The binder covers a patch of helices and connecting loops on All1943, a protein from Nostocaceae, where leucines and other nonpolar residues lie among polar and positively charged side chains. The target sequence may be just one domain of the protein. Every structure and outcome described here is computed, and none rests on a binding measurement.

Target sequence: MSSKNTTMLSCDWPIEQLPGLSQEEQSRLQNCGIQTTAGLVKQGKTLESRLALASRLQVHPQYVNKWIALADLARIPGVGTQYCGLLLHAGVASVAQLAQIPTHRLHKQILRLQVATLQRRDLCPAIELVQQWSQQANMVNGQQSTVNS

The starting binder is a 126-residue nanobody (VHH): QVQLVESGGGSVQAGGSLRLSCAASGNTYDLYVMGWFRQAPGKEREGVAALGVLVGNKYYADSVKGRFTVSLDNAKNTVYLQMNSLKPEDTALYYCAASPQAFGDEVLDEGFYQYWGQGTQVTVSA

A model of the two together, with the target as the first chain:
């Protein structure tokens, strides 16, 4: 059985699986034609489109920026909807940022967060999983540039 | 180009309260952390409080925990520092700062910040 040298594809999720949105916020996004995390990331490509979306949704642009950050991070297969919120709380706001952060620094920051907030060190992702996130972020970031070019 | 303008400084007796405001203008949409710093005469500038813009997480220097509260009003692009139970050692020039960086271990370190206001004086008399 040969090794598979396959570039990992980004994930796309229904908007209702993204954490941190109320049912009303989900419905408003869907009514604007945004059904998936990929659709949300696309709307967030420019400042003008982010502001236009915030106006249509009748929310402050900060909420749109937060949701786009979560949707962007969720594209990473190892992160998904399970860990995008954790990464945002650790101060990671995009796939591009995740790709640049050294694994040991990110893991240390997540451990500090889990200990300080939840007192559940056992819930901290293993460093190997965090390393996988960094590797996958580099693949998704490079693949997205290729697709958009 | 981001501009930060502080206001709300003044003189107050020990035990009193002040609220500092920092209005941000310009290209503020990519700012991820807002912070407050202070510099007493003859001392180095030190971090006082900081706030992450996206999730609202707050950070405080040990010397001000329980007395100071940082907050953000997104509608006005304004960050506040509510200062209660003021002491003479809180006397300083207070600066607002902002960073386009989201990740950092040391959000109370001035090297983390790219944009700075000109400061507002707070004087606390005994």
């Amino acid at each position: 059985m040969s090794s598979k040298n396959t570039t990992m594809l980004s994930c796309d999720w229904p908007i209702e699986q993204l954490p941190g949105l109320s049912q009303e916020e989900q419905s408003r996004l869907q009514n604007c034609g945004i059904q998936t995390t990929a659709g949300l990331v696309k709307q967030g490509k420019t400042l003008e489109s982010r502001l236009a979306l915030a106006s249509r949704l009748q929310v402050h642009p900060q909420y749109v920026n937060k949701w786009i950050a979560l949707a962007d991070l969720a594209r990473i297969p190892g992160v998904g909807t399970q860990y995008c919120g954790l990464l945002l709380h650790a101060g990671v706001a995009s796939v591009a940022q995740l790709a640049q952060i050294p694994t040991h620094r990110l893991h240390k920051q997540i451990l500090r967060l889990q200990v300080a907030t939840l007192q559940r060190r056992d819930l901290c992702p293993a460093i190997e999983l965090v390393q996988q996130w960094s590797q996958q972020a580099n693949m998704v970031n490079g693949q997205q540039s290729t697709v958009n070019s | 180009q981001v501009q930060l303008v502080e206001s709300g400084g003044g003189s107050v007796q020990a035990g009193g309260s002040l609220r500092l405001s920092c209005a941000a203008s310009g290209n503020t949409y990519d700012l991820y952390v807002m912070g407050w710093f202070r510099q007493a005469p003859g001392k180095e500038r030190e971090g006082v409080a900081a706030l992450g813009v996206l999730v609202g997480n707050k950070y405080y220097a040990d010397s001000v925990k329980g007395r100071f509260t940082v907050s953000l009003d997104n509608a006005k692009n304004t960050v506040y520092l509510q200062m209660n139970s003021l002491k003479p050692e809180d006397t300083a020039l207070y600066y607002c700062a902002a960073s386009p960086q989201a990740f950092g271990d040391e959000v109370l370190d001035e090297g983390f910040y790219q944009y700075w206001g000109q400061g507002t004086q707070v004087t606390v008399s005994a």

Positions are numbered sequentially along each chain, without an antibody numbering scheme. The nanobody meets the target through its three binding loops, CDR1, CDR2 and CDR3, and through framework residue N74. Each design makes a mutation in the current lead, initially the starting binder, and is compared with it.

## Design 1: position 103

The binder changes from F to P at position 103, in CDR3. The phenylalanine rests against target G91, I101, L106 and Q109, and its backbone hydrogen-bonds to that of G91. Predicted affinity falls, and the variant cannot be placed reliably on the target. Proline lacks both the aromatic ring and a backbone NH, and either loss could matter.

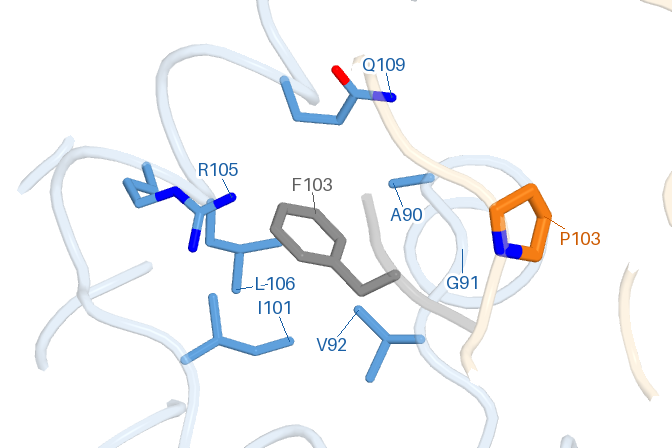
F to P at position 103, overlaid on the earlier pose near target G91, I101, L106 and Q109, with the old side chain gray, the new one orange and target residues blue. Dashes in these pictures mark polar contacts in a single prediction; the text goes by what most predictions agree on, which may be fewer bonds.

## Design 2: position 32

In CDR1, the mutation is Y to D at position 32, where the tyrosine only grazes target A93. It is predicted to be harmful, and the binding geometry becomes uncertain. So light a contact explains little, though a short, charged side chain may be a poor neighbour for alanine.

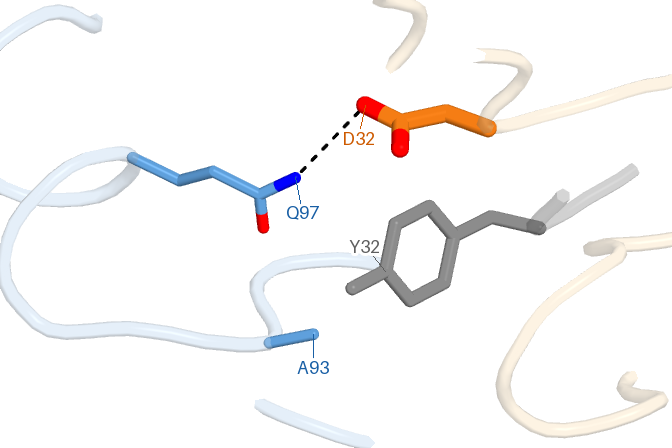
Y to D at position 32, with target A93 and Q97.

## Design 3: position 103

F to M at position 103 replaces the ring lying against target G91, I101, L106 and Q109 with a flexible nonpolar chain. Predicted affinity drops, with no dependable placement. Since methionine keeps the backbone NH and is hydrophobic, the ring's flat, rigid shape probably matters.

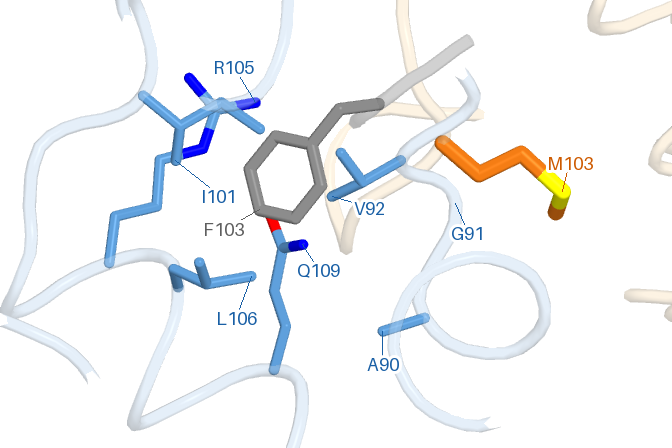
F to M at position 103, with target G91, I101, L106 and Q109.

## Design 4: position 105

The binder's D105, in CDR3, forms a salt bridge with the target's R105. Changing D to W at position 105 is predicted to be harmful. No clear arrangement emerges, plausibly because tryptophan removes the charge pairing and adds considerable bulk.

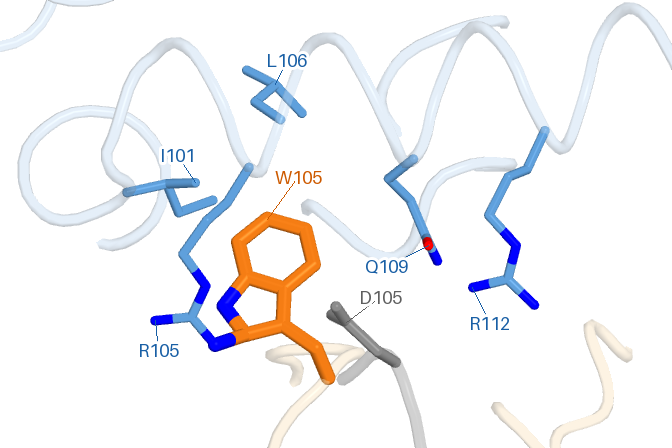
D to W at position 105, with target R105, Q109 and R112.

## Design 5: position 102

A to R at position 102 alters a CDR3 residue that brushes target G91, A93 and Q97. Predicted affinity falls, and the model cannot settle on a binding mode. There may be too little room here for a long side chain.

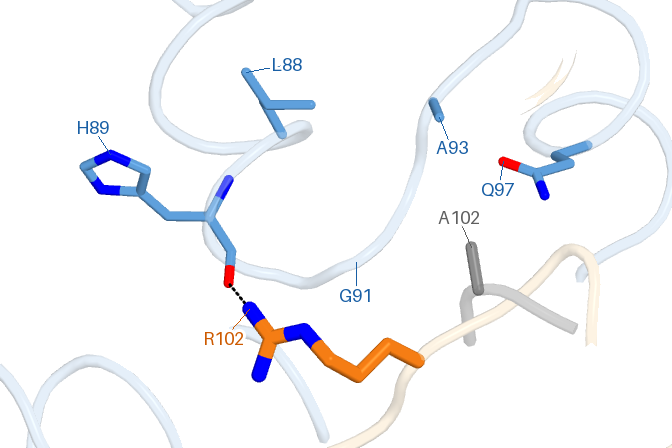
A to R at position 102, with target G91, A93 and Q97.

## Design 6: position 32

Y to H at position 32 puts a smaller ring in place of the tyrosine that skims target A93. The mutation is predicted to be harmful and leaves the pose in doubt. A ring alone seems insufficient, but the contacts do not show why.

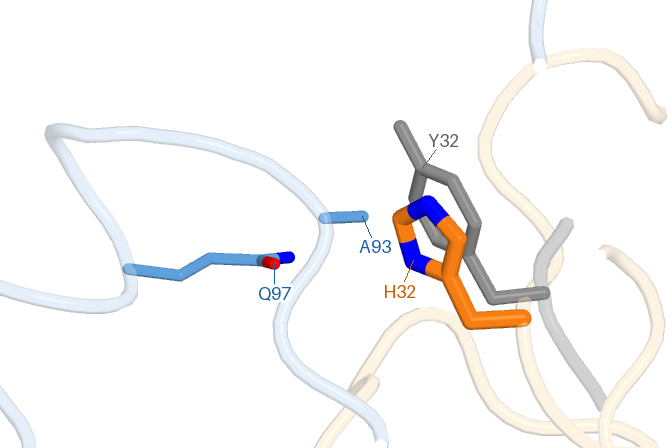
Y to H at position 32, with target A93 and Q97.

## Design 7: position 53

In CDR2, V to T at position 53 changes a residue in faint contact with target Q62. Predicted affinity rises, and this design becomes the current lead. Threonine touches Q62 just as lightly, so contacts do not explain the gain. Its hydroxyl may suit the polar surroundings while preserving valine's branched shape.

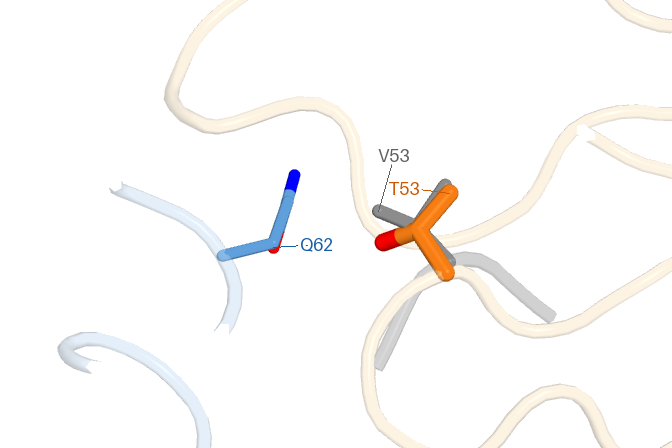
V to T at position 53, with target Q62.

## Design 8: position 54

The CDR2 mutation L to P at position 54 removes a leucine nestled against target N65 and L88. It is predicted to be very harmful, and no trustworthy pose results. Proline probably gives up the leucine's reach and may also distort the loop.

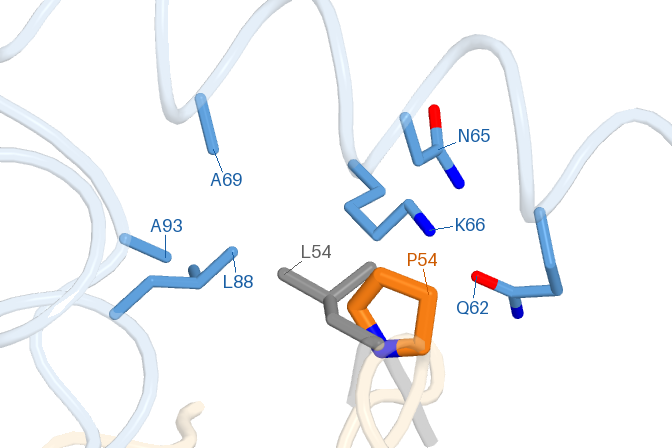
L to P at position 54, overlaid on the earlier pose near target N65, K66 and L88.

## Design 9: position 55

The neighbouring valine sits against target K66, L88 and H89. With V to D at position 55, predicted affinity falls steeply and the binder's placement is unresolved. Despite the nearby lysine, a carboxylate likely pays too much for shedding water beside L88.

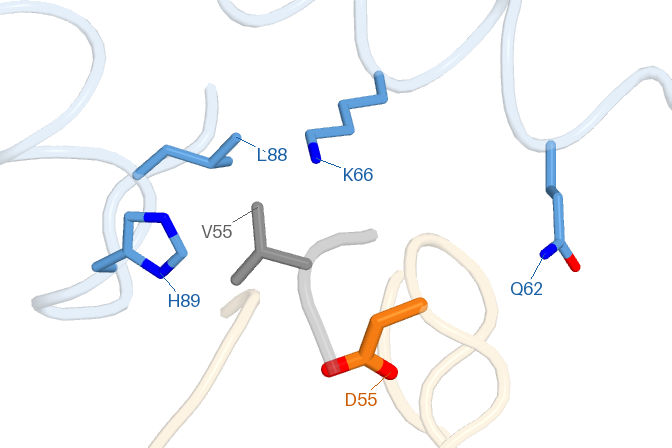
V to D at position 55, with target K66, L88 and H89.

## Design 10: position 105

D to E at position 105 lengthens the acid paired with target R105 by one carbon. This is predicted to be harmful, and the complex is poorly defined. The charge is unchanged, so taken with the tryptophan result, this suggests that aspartate's compact size matters.

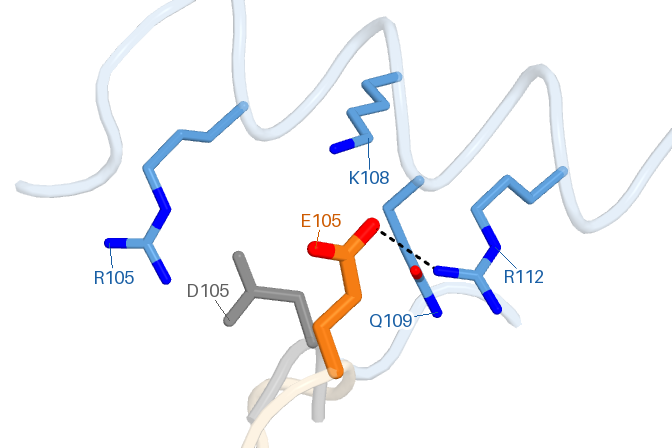
D to E at position 105, with target R105, K108 and R112.

## Design 11: position 52

G to R at position 52 adds a long side chain to CDR2, where glycine makes no consistent target contact. Predicted affinity rises sharply, and the current lead now carries R52 alongside T53.

The arginine only lightly touches target H89, A90, G91 and Q109, but contacts shift elsewhere. Binder Y32 settles against A93, and binder N57 gains a hydrogen bond to H89. Binder L54 leaves L88, while D105 switches its salt bridge from target R105 to R112. The benefit may come from reseating the loops more than from the arginine's own contacts.

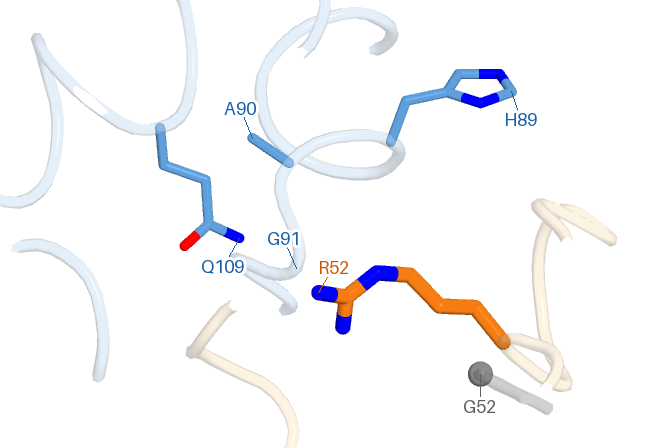
G to R at position 52, with target H89, A90, G91 and Q109.

## Design 12: position 54

L to G at position 54 strips away a side chain that now leans on target N65 and K66. Predicted affinity plunges, and no reliable pose is found. Flexible glycine and rigid proline both fare badly, which points to the missing leucine bulk as a shared cause.

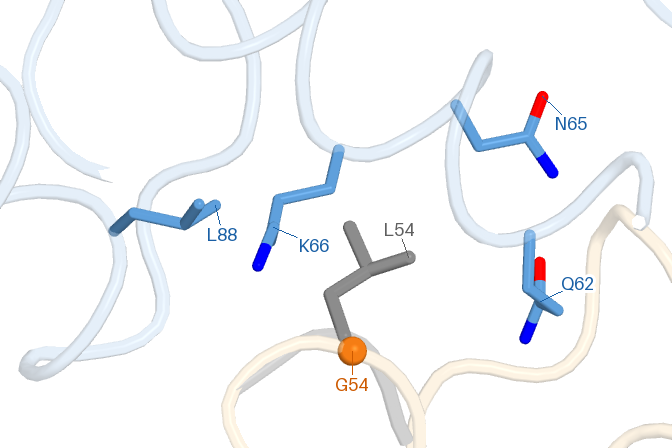
L to G at position 54, overlaid on the earlier pose near target N65, K66 and L88.

## Design 13: position 102

A to L at position 102 enlarges the residue that grazes target G91, A93 and Q97. The change is predicted to be harmful. Leucine presses more fully on G91 and A93, and binder D105 gains packing with R112, but binder Y32 and L54 lose their contacts with A93 and N65, respectively. As with arginine, extra bulk here may disturb the wider fit.

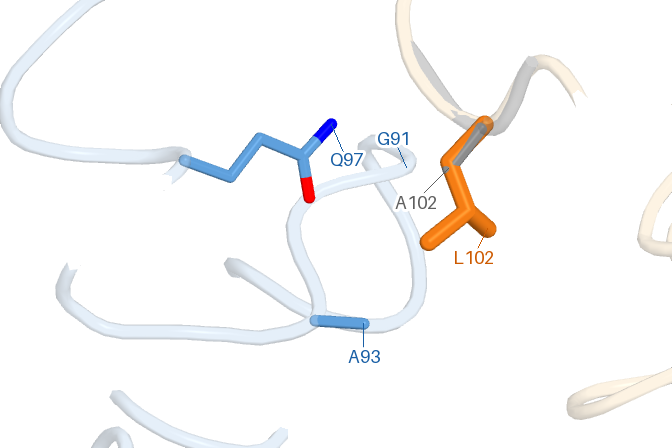
A to L at position 102, with target G91, A93 and Q97.

## Design 14: position 55

V to L at position 55 adds one carbon to the side chain touching target L88 and H89. Predicted affinity falls a long way. Leucine keeps both neighbours, but binder N57 loses its hydrogen bonding to H89. The site appears to need valine's compact shape as well as its nonpolar character.

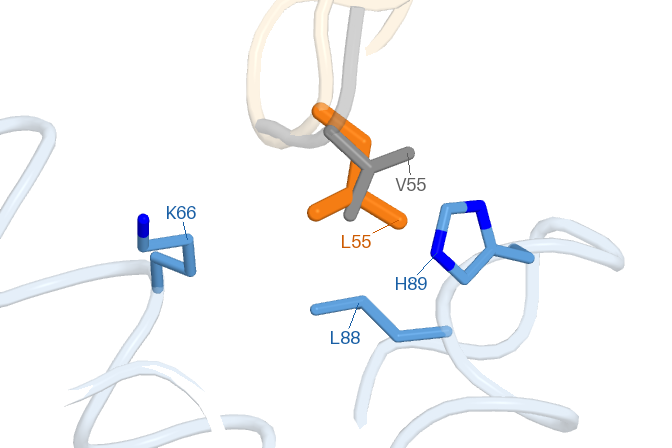
V to L at position 55, with target K66, L88 and H89.

## Design 15: position 32

Y to R at position 32 replaces the tyrosine now resting on target A93. The mutation is predicted to be harmless, but it brings no gain and is not carried forward. The arginine lies near the like charge of target R50, and binder F103 loses its packing against G91. The contacts do not explain this tolerance. Length may help, though aspartate and histidine were tried in an earlier lead.

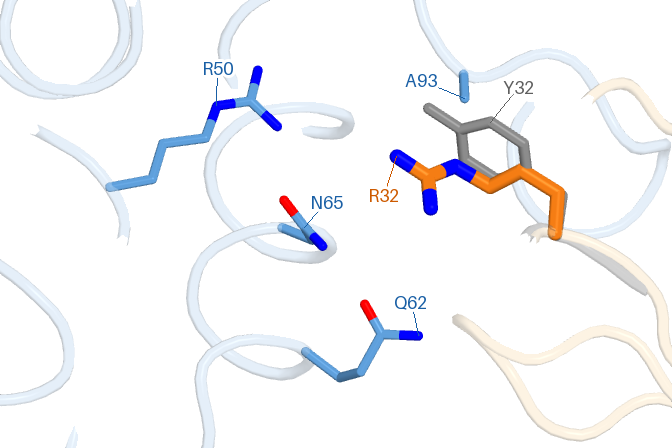
Y to R at position 32, with target R50 and A93.

## Design 16: position 29

In CDR1, Y to E at position 29 removes a ring that covers target L47, L51 and P61, from a residue whose backbone hydrogen-bonds to N65. Predicted affinity falls. Glutamate holds no lasting target contact, and binder F103 no longer lies against G91. A charged group is probably a poor match for this nonpolar patch.

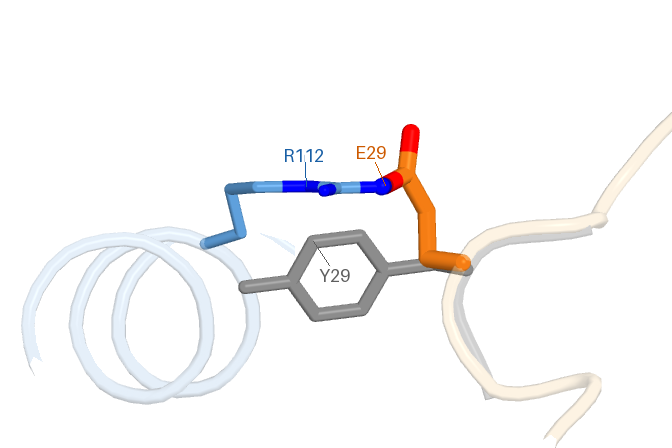
Y to E at position 29, with the old binder overlaid on the new pose and target R112 drawn.

## Design 17: position 106

E to D at position 106 shortens a CDR3 acid that forms a salt bridge with target R105. The mutation is predicted to be very helpful, and this design becomes the current lead.

D106 has no persistent target contact. Instead, binder D105 regains the salt bridge to target R105 and trades its bridge to R112 for a backbone hydrogen bond. Binder G104 adds a backbone hydrogen bond to Q109, while F103 loses contact with V92. The shorter acid may free the target's R105 for D105, letting the loop sit better.

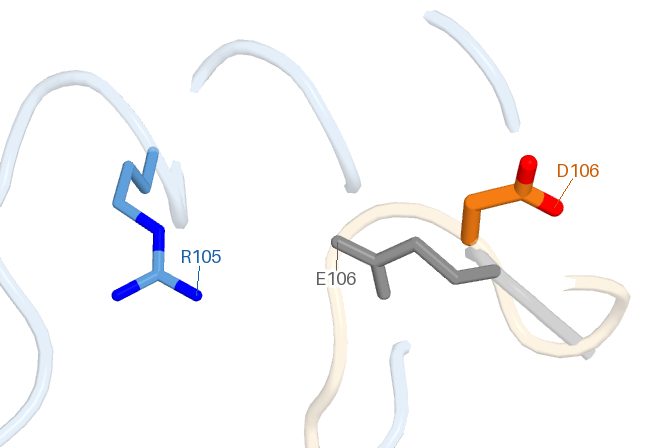
E to D at position 106, with target R105.

## What the predictions favor

The best design combines V to T at position 53, G to R at position 52 and E to D at position 106. Its predicted affinity is far above that of the starting binder, and its interface is modelled with confidence.

Final sequence: QVQLVESGGGSVQAGGSLRLSCAASGNTYDLYVMGWFRQAPGKEREGVAALRTLVGNKYYADSVKGRFTVSLDNAKNTVYLQMNSLKPEDTALYYCAASPQAFGDDVLDEGFYQYWGQGTQVTVSA

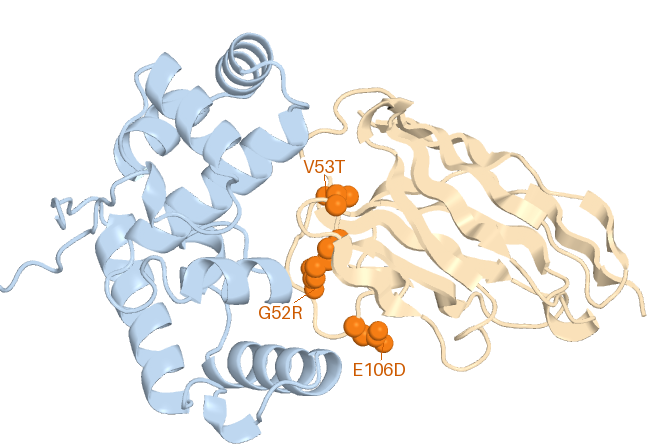
The whole final complex, with the target pale blue, the binder pale orange and side chains that differ from the start as orange spheres.

The predictions favor aromatic rings at binder position 29, over target L47, L51 and P61, and at binder position 103, against target G91, I101 and L106. CDR2 does best with leucine at 54, beside target N65 and K66, and compact valine at 55, beside target L88 and H89. A short acid at binder position 105 suits the target's R105. Binder N57, N74 and G104 add hydrogen bonds to target H89, H60 and Q109, respectively, though none was varied.

Around these anchors, the predictions favor R52, T53 and D106 in the binder, although they touch the target little or not at all. They argue against bulk at 102, proline or glycine at 54, aspartate or leucine at 55, longer side chains at 105, aspartate or histidine at 32, and removing either anchoring ring.